# Questions at the interface of an antibody and an ArsR-type domain

The surface this antibody covers has two parts: a short helix with an exposed tyrosine, and a neighbouring hairpin carrying lysine, arginine, glutamate and tryptophan. Both belong to an HTH arsR-type domain-containing protein from Paracoccaceae.

Target sequence: MKPSKTQERNAAFFNALSHRRRQMLCEILLKQGSNGLPYGALLYKSGLKTATLAHHLRFMDQGGILKRKQKGRETWISVDIAHLRNASIEFTQSVATV

Starting antibody Fv: VH: EVQLVESGGGLVKPGGSLKLSCTASGFTISKYNMSWVRQTPEKRLEWVAFIENDGGRTYYPDTVKGRFTISRDNAENTLYLQMSSLKSEDTAIYYCARNFGYIARYWGLGTTLTVSS VL: DIQMTQSPSSLSASLGGRVTITCKASQDVEIVLAWYQHKPGKGPRLLIHYGMFLGPGIPSRFSGSGSGRDYSFSISNLEPEDVATYYCLQWLYKSSFGAGTKLELK

Backbone model:
Amino acid sequence: MKPSKTQERNAAFFNALSHRRRQMLCEILLKQGSNGLPYGALLYKSGLKTATLAHHLRFMDQGGILKRKQKGRETWISVDIAHLRNASIEFTQSVATV
Amino acid sequence: EVQLVESGGGLVKPGGSLKLSCTASGFTISKYNMSWVRQTPEKRLEWVAFIENDGGRTYYPDTVKGRFTISRDNAENTLYLQMSSLKSEDTAIYYCARNFGYIARYWGLGTTLTVSS
Amino acid sequence: DIQMTQSPSSLSASLGGRVTITCKASQDVEIVLAWYQHKPGKGPRLLIHYGMFLGPGIPSRFSGSGSGRDYSFSISNLEPEDVATYYCLQWLYKSSFGAGTKLELK
């Protein structure tokens, strides 16, 4: 029996938030609201090295919790708040059916 | 300590050429975006050249494009600004800067170029 | 090209006081804006970037705020070493500086 696509998406979602640095990045971005931050501002605020930030952002991308938008010289990184909310509710509702 | 020391400024007649140098110490120039910014006699600041650490792509405002060339020598840890077809409007103090991304974060003391008949 | 309208062009303030300088961009610069201090004979010094983040080693009596097209920079508890010219810079769309504000103590 193979995991469903829903189970695979849920695993990637929780993996995106399963590291203390990714929790920190999520909090930094959520404090900025729906617009998030320019990549350079996030790099500065996080105190991470460039490669380390890119690594963690890839996991967060795979979990579907980030949006990216190019504007001028900067790429803006934000939390996909709707997806974050919906994925959290979906898991909670599956627990409630027990 | 991050240090940037500009040199090569002087007096040049209109239409002339001059090459500015910027020697860096306390860091490796190839790891950072670098720029040249000038201050006019009216105390205005103007960006004039930018070079990326990756691939060495260069960018210029329209006011100097085709006349100014930014380059670097990683072995000598030195940044250059080759200027040609100089105009009186190019009279300024020229600063070398080490960038954080696209922001000039650390600046030199500047070198003065005067373009006059 | 983005025009940065910086105000005032000069101001005078007392030791220990507070001053505020503003920059208005001709279009939205999305907090991609910095504030510099410049003294004669020295290179400019980065004080604030991304509208509000202190540069390295910059004391907290310097602050920045704003969004969109409208940005403010403040110095509290003014000290003699704050006598300088202050510039805003946007770098979202190429780079352009404000015209500067000369601060004097009086």
């Amino acid at each position: 029996m193979k995991p469903s696509k829903t189970q695979e998406r849920n695993a990637a979602f929780f993996n995106a938030l399963s590291h203390r640095r990714r929790q920190m990045l999520c909090e930094i971005l959520l404090k900025q609201g729906s617009n998030g931050l320019p990549y350079g501002a996030l790099l500065y605020k996080s105190g991470l090295k460039t490669a380390t930030l890119a690594h963690h952002l890839r996991f967060m991308d795979q979990g579907g919790i980030l949006k990216r938008k190019q504007k001028g010289r900067e790429t803006w990184i934000s939390v996909d708040i709707a997806h974050l909310r919906n994925a959290s509710i979906e898991f909670t509702q599956s627990v409630a059916t027990v | 300590e991050v240090q940037l020391v500009e040199s090569g400024g002087g007096l040049v007649k209109p239409g002339g050429s001059l090459k500015l140098s910027c020697t860096a110490s306390g860091f490796t120039i190839s790891k950072y975006n670098m720029s040249w910014v000038r201050q006019t006699p009216e105390k205005r600041l103007e960006w004039v050249a930018f070079i990326e650490n990756d691939g060495g792509r260069t960018y210029y405002p329209d006011t100097v494009k085709g006349r100014f060339t930014i380059s670097r020598d990683n072995a000598e840890n030195t940044l250059y600004l080759q200027m040609s077809s100089l105009k009186s409007e190019d009279t300024a103090i020229y600063y070398c800067a080490r960038n954080f991304g696209y922001i000039a974060r650390y600046w030199g003391l500047g070198t003065t170029l005067t373009v006059s008949s | 090209d983005i025009q940065m309208t910086q105000s005032p062009s000069s101001l005078s303030a007392s030791l220990g006081g507070r001053v505020t300088i503003t920059c208005k961009a001709s279009q939205d610069v999305e907090i991609v804006l910095a504030w510099y201090q410049h003294k004669p004979g020295k290179g400019p010094r980065l004080l604030i970037h991304y509208g509000m983040f202190l540069g390295p080693g910059i004391p907290s009596r310097f602050s920045g705020s704003g969004s969109g097209r409208d940005y403010s920079f403040s110095i509290s508890n003014l000290e003699p070493e704050d006598v300088a010219t202050y510039y805003c810079l946007q770098w979202l769309y190429k780079s352009s500086f404000g015209a500067g504000t000369k601060l004097e103590l009086k």

Numbering is sequential along each chain. Antibody residues carry the prefix VH or VL, and the rest are the target's. The helix patch runs from Y39 to K45, just after P38, and the hairpin patch from K71 to W76.

All structures and binding effects here are computed, so experiments might show something different. Each mutant is compared with the baseline, the best design so far.

## The light-chain loops

Problem. VL I31, in CDR-L1, rests against P38 and W76. Up, down or flat: how does VL I31→E affect predicted binding?

Solution. Sharply down. The mutant has no reliable pose, so its contacts are unknown. Proline and tryptophan offer largely nonpolar surfaces, which probably cannot repay the cost of stripping water from a carboxylate.

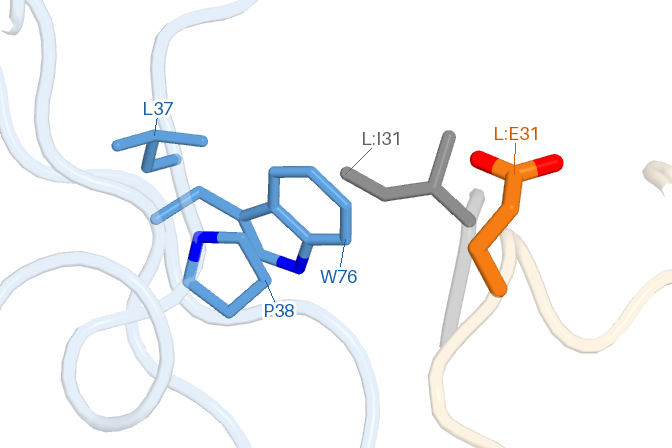
VL I31→E beside L37, P38 and W76, with the old side chain gray, the new one orange and target residues blue. Only one of the repeated predictions is pictured each time, with dashes for its possible hydrogen bonds; the text goes by what most predictions agree on, which may be fewer bonds.

Problem. VL G55, in CDR-L2, only grazes Y44. If we introduce VL G55→L, does predicted binding go down?

Solution. No, it holds steady. Leucine does lie against Y44, but the added contact brings no evident benefit, and the baseline keeps glycine.

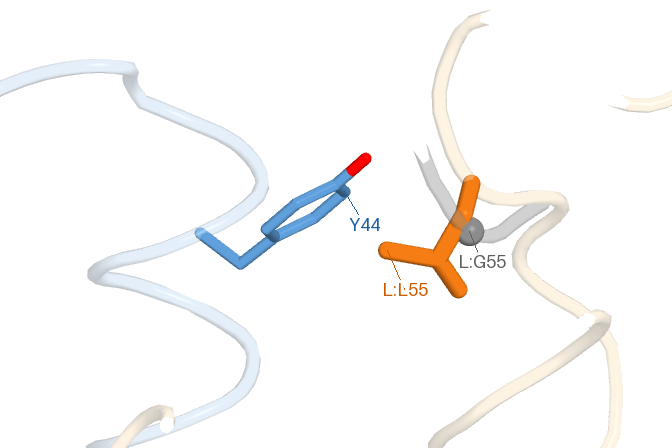
VL G55→L beside Y44.

Problem. VL K94, in CDR-L3, has a backbone hydrogen bond with R73. Suppose we introduce VL K94→E. What happens to binding?

Solution. Little change is predicted, and lysine stays. Glutamate merely brushes R73, and VL W91 also loses its backbone bond to that arginine. However, VL Y93 gains one and VL L92 reaches K71, so the loop may be trading comparable interactions.

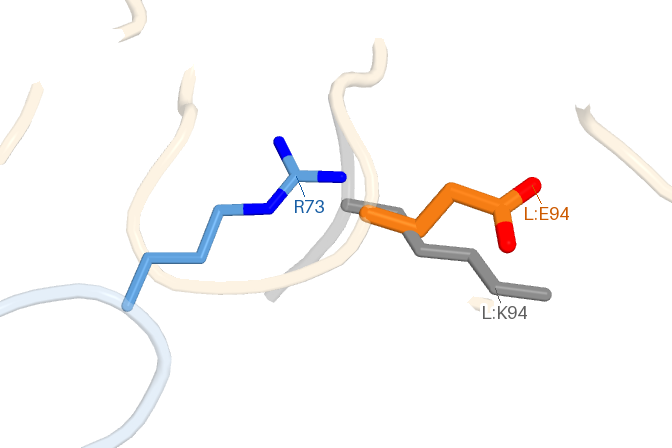
VL K94→E beside R73.

## The start of the helix

Problem. VH G101, in CDR-H3, makes no consistent contact with the target. True or false: VH G101→H boosts predicted affinity.

Solution. True, and this mutant becomes the baseline. Histidine settles against Y39 and G40, while VL W91 gains a hydrogen bond to E74 and VL K94 loses its backbone bond to R73. Having no side chain, G40 leaves the helix backbone open to a flat ring, and covering that spot plausibly explains the gain.

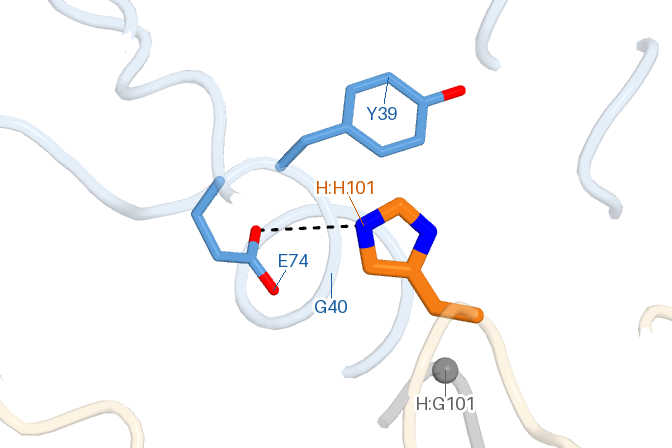
VH G101→H with Y39, G40 and E74.

Problem. VL Y50, in CDR-L2, contacts P38, G40, A41 and E74, and hydrogen-bonds to that glutamate. Up, down or flat: what is predicted for VL Y50→L?

Solution. Far down, with no dependable pose to inspect. Leucine is hydrophobic but lacks tyrosine's flat face and hydroxyl, so it probably cannot bridge helix and hairpin in the same way.

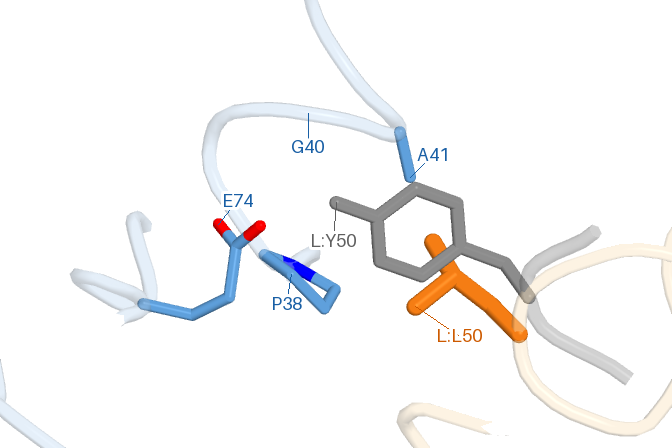
VL Y50→L among P38, G40, A41 and E74.

## CDR-L2 along the helix

Problem. VL L54 makes a backbone hydrogen bond to Y44. If we introduce VL L54→V, does predicted binding drop?

Solution. No, it stays level, and leucine remains. Valine makes the same bond, as is reasonable for an interaction that uses main-chain atoms common to both residues.

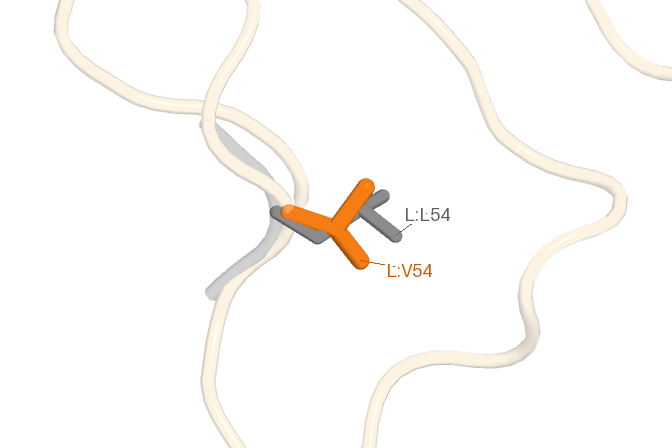
VL L54→V, with no target residue near enough to be drawn.

Problem. VL F53 lies across A41, Y44 and K45. Suppose we make VL F53→L. How does binding respond?

Solution. It is predicted to improve, and VL L53 joins VH H101 in the baseline. Leucine keeps Y44 and K45 but gives up A41. The contacts alone do not explain the gain, though a smaller, more flexible side chain may fit the helix more comfortably.

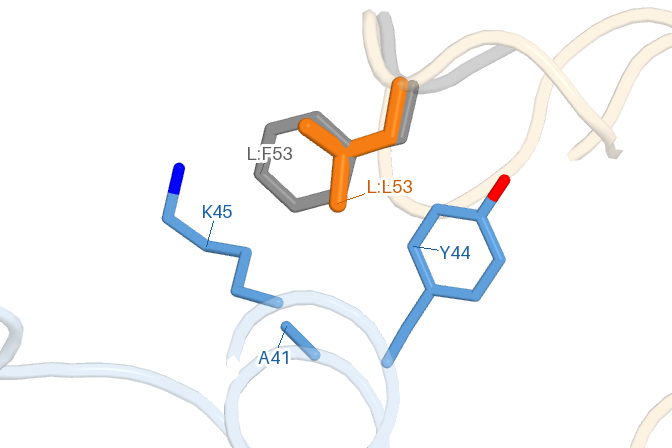
VL F53→L beside A41, Y44 and K45.

Problem. Return to VL Y50, which touches P38, G40 and A41 and hydrogen-bonds to E74. True or false: VL Y50→K raises affinity.

Solution. False; predicted affinity falls steeply, and no trustworthy pose emerges. Lysine could in principle pair with E74, but it would bring a charge to a largely nonpolar spot. Together with the leucine mutant, this suggests that neither hydrophobicity nor a complementary charge alone replaces tyrosine.

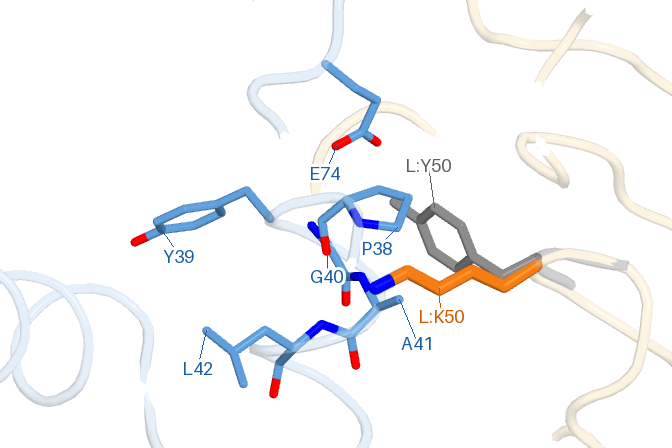
VL Y50→K laid onto the earlier design's pose, with P38, Y39, G40, A41, L42 and E74.

## Around the hairpin's arginine

Problem. VL S95, in CDR-L3, hydrogen-bonds to R73. Up, down or flat: where does VL S95→N take predicted binding?

Solution. Flat, so serine stays. Asparagine also bonds to R73. Each offers an oxygen that can accept a hydrogen bond from arginine, which may make them interchangeable here.

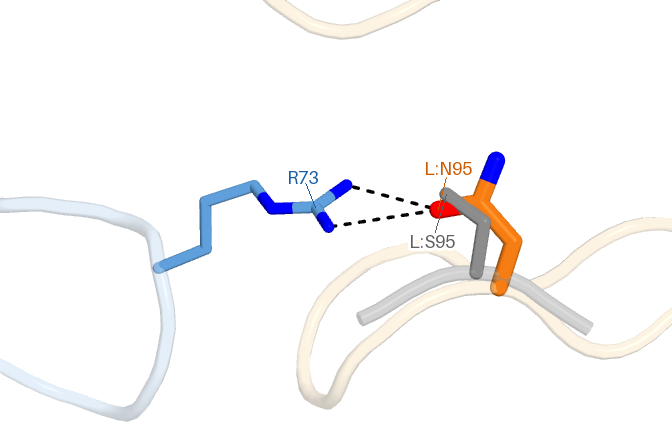
VL S95→N beside R73.

Problem. VH F50, in CDR-H2, has no lasting contact with the target. If we introduce VH F50→A, does predicted binding go down?

Solution. No, it is about the same, and the baseline is unchanged. Alanine makes no regular contact either, so the ring apparently contributes little to this interface.

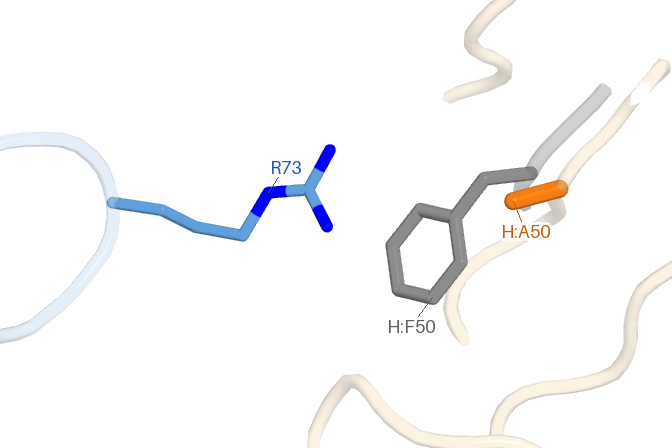
VH F50→A with R73.

## The helix face around Y44

Problem. VL L53 sits against Y44 and K45. Suppose we introduce VL L53→P. What happens to binding?

Solution. It is expected to weaken greatly. A backbone hydrogen bond to Y44 replaces leucine's packing, and VL M52 now touches K45. Proline restricts the backbone and has little reach, so it probably reshapes CDR-L2 as well as removing useful nonpolar contact.

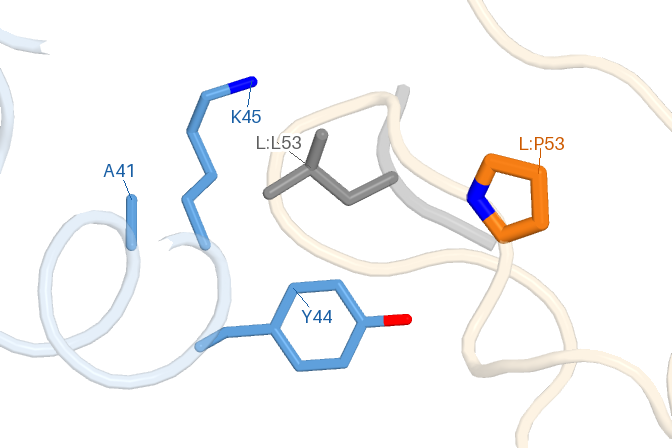
VL L53→P beside A41, Y44 and K45.

Problem. VL G55 still makes only glancing contact with Y44. True or false: VL G55→R boosts affinity.

Solution. False; predicted affinity goes down. Arginine lies against Y44, as leucine does without penalty, so that contact does not explain the loss. Its charge or greater length may be responsible, perhaps because this helix already carries the positive K45.

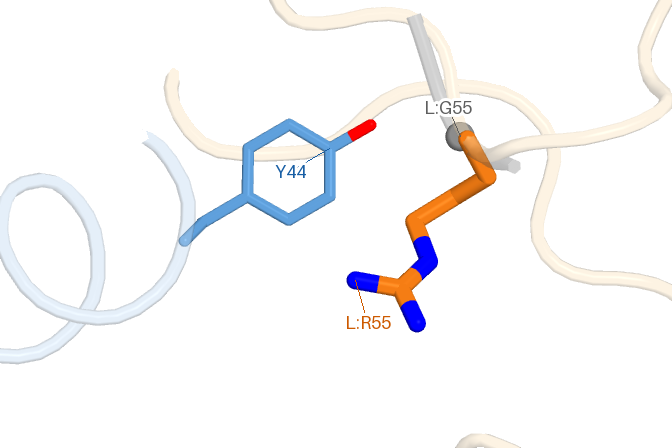
VL G55→R beside Y44.

Problem. VH H101 covers Y39 and G40. Up, down or flat: how does VH H101→S affect predicted binding?

Solution. Down. Serine only skims E74, and although VH F100 now reaches G40, that does not appear to compensate. Both glycine and serine trail histidine, suggesting that this position needs enough bulk to cover the start of the helix.

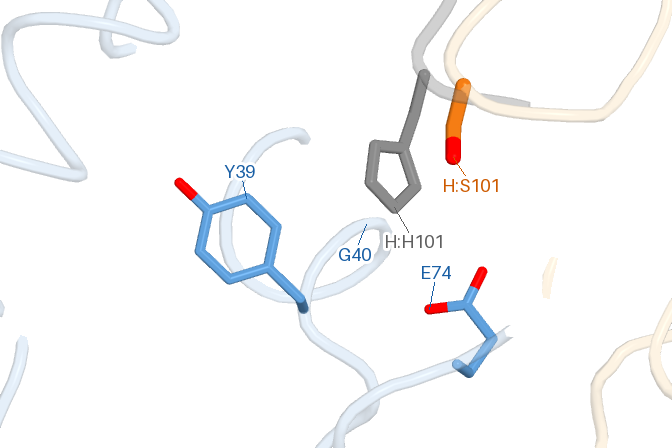
VH H101→S with Y39, G40 and E74.

Problem. Next door, VH F100 presses against L43 and Y44. If we introduce VH F100→V, does predicted binding go down?

Solution. Yes, it drops. Valine loses Y44 and scarcely reaches L43, while VL L92 loses contact with K71. Valine is nonpolar too, but it is probably too short to span this part of the helix.

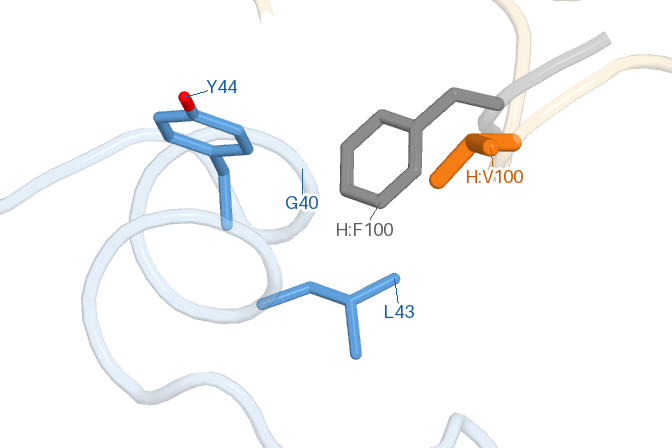
VH F100→V beside G40, L43 and Y44.

Problem. Consider again VL L53 and its partners Y44 and K45. Suppose the substitution is VL L53→S. What becomes of binding?

Solution. It is predicted to weaken. Serine keeps Y44 but loses K45; elsewhere, VL I31 parts from P38 and VL L92 from K71. With leucine ahead of phenylalanine, proline and serine, the site seems to prefer a medium-sized nonpolar side chain on an unconstrained backbone.

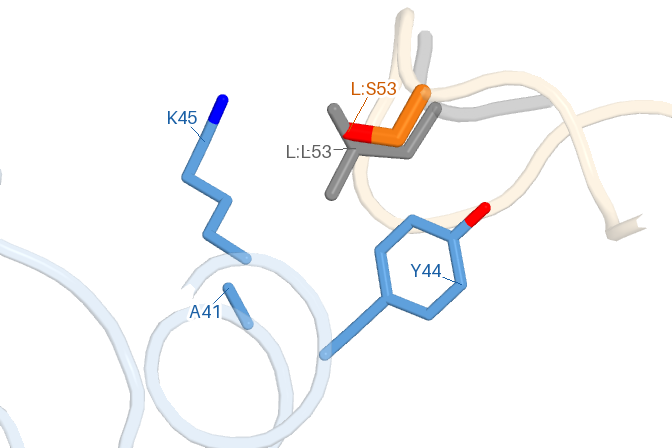
VL L53→S beside A41, Y44 and K45.

## The hairpin turn

Problem. VL Y93, in CDR-L3, leans on G72. True or false: VL Y93→R increases affinity.

Solution. False; predicted affinity stays level, and tyrosine is retained. Arginine also touches G72, while VL L92 loses its contact with E74. The turn apparently accepts quite different chemistry at this position.

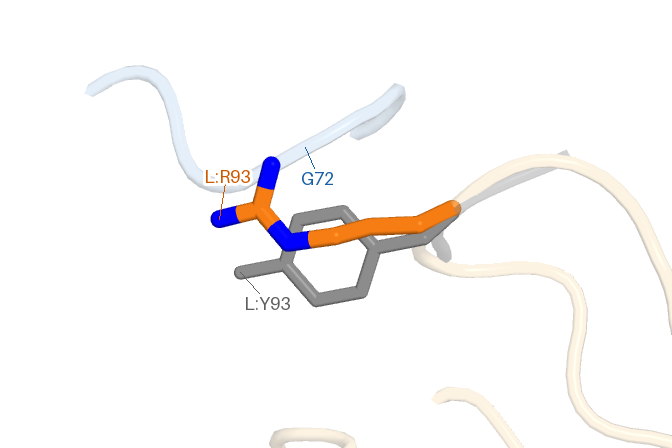
VL Y93→R beside G72.

Problem. VH Y102, in CDR-H3, lies against R73. Up, down or flat: what does VH Y102→F do to predicted binding?

Solution. Flat, and the substitution is not carried forward. Phenylalanine preserves the contact with R73, suggesting that this hydroxyl is dispensable.

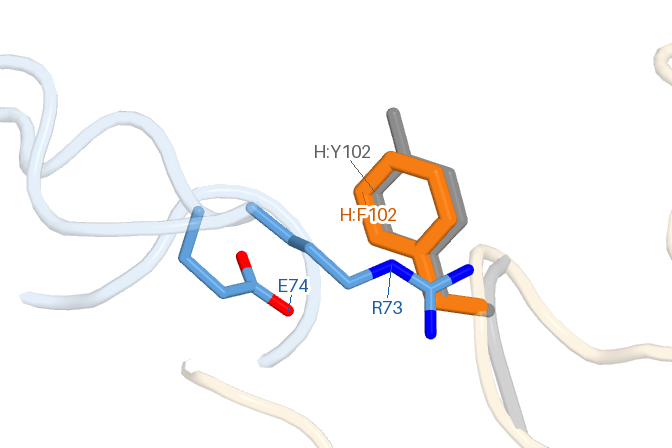
VH Y102→F with R73 and E74.

Problem. VL Y93 still rests on G72. If we introduce VL Y93→S, does predicted binding fall?

Solution. No, it holds steady, and the baseline stands. Serine has no persistent target contact, and VL L92 again loses E74. The side-chain contact with G72 therefore seems to contribute little.

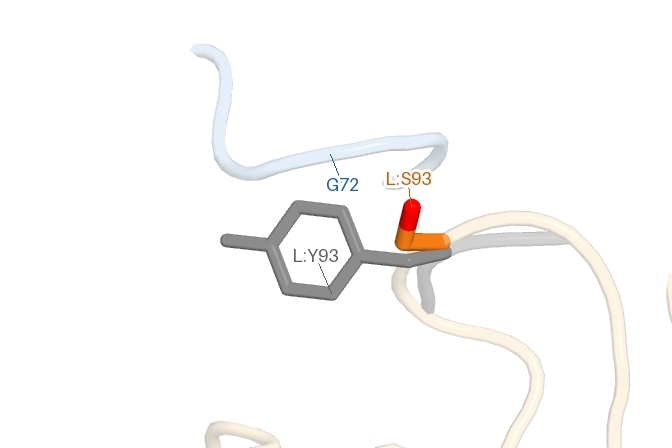
VL Y93→S beside G72.

## The whole interface

The best design carries VH G101→H and VL F53→L. It is predicted to bind far better than the starting antibody, with moderate confidence in the modelled interface.

Final sequence: VH: EVQLVESGGGLVKPGGSLKLSCTASGFTISKYNMSWVRQTPEKRLEWVAFIENDGGRTYYPDTVKGRFTISRDNAENTLYLQMSSLKSEDTAIYYCARNFHYIARYWGLGTTLTVSS VL: DIQMTQSPSSLSASLGGRVTITCKASQDVEIVLAWYQHKPGKGPRLLIHYGMLLGPGIPSRFSGSGSGRDYSFSISNLEPEDVATYYCLQWLYKSSFGAGTKLELK

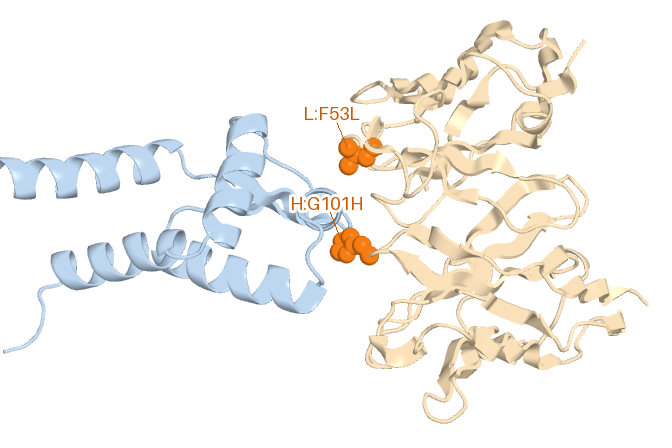
The final complex, with the target pale blue, the antibody pale orange and the side chains changed by VH G101→H and VL F53→L as orange spheres.

What does this target want from a binder? Along the helix, the predictions favor well-fitted rings and nonpolar side chains: phenylalanine at VH 100 over L43 and Y44, histidine at VH 101 over Y39 and G40, and leucine at VL 53 against Y44 and K45. Between helix and hairpin, they strongly favor tyrosine at VL 50, hydrogen-bonded to E74, and nonpolar isoleucine at VL 31 against P38 and W76.

Around the hairpin turn they are more tolerant, accepting either ring tried at VH 102, serine or asparagine at VL 95, and contrasting side chains at VL 93 and VL 94. The modelled salt bridge from VL E30 to K71 and the backbone bond between VL L92 and R73 are present in both the starting and final designs, but their importance is untested.

The predictions argue against glutamate at VL 31, leucine or lysine at VL 50, proline or serine at VL 53, arginine at VL 55, and small side chains at VH 100 and VH 101.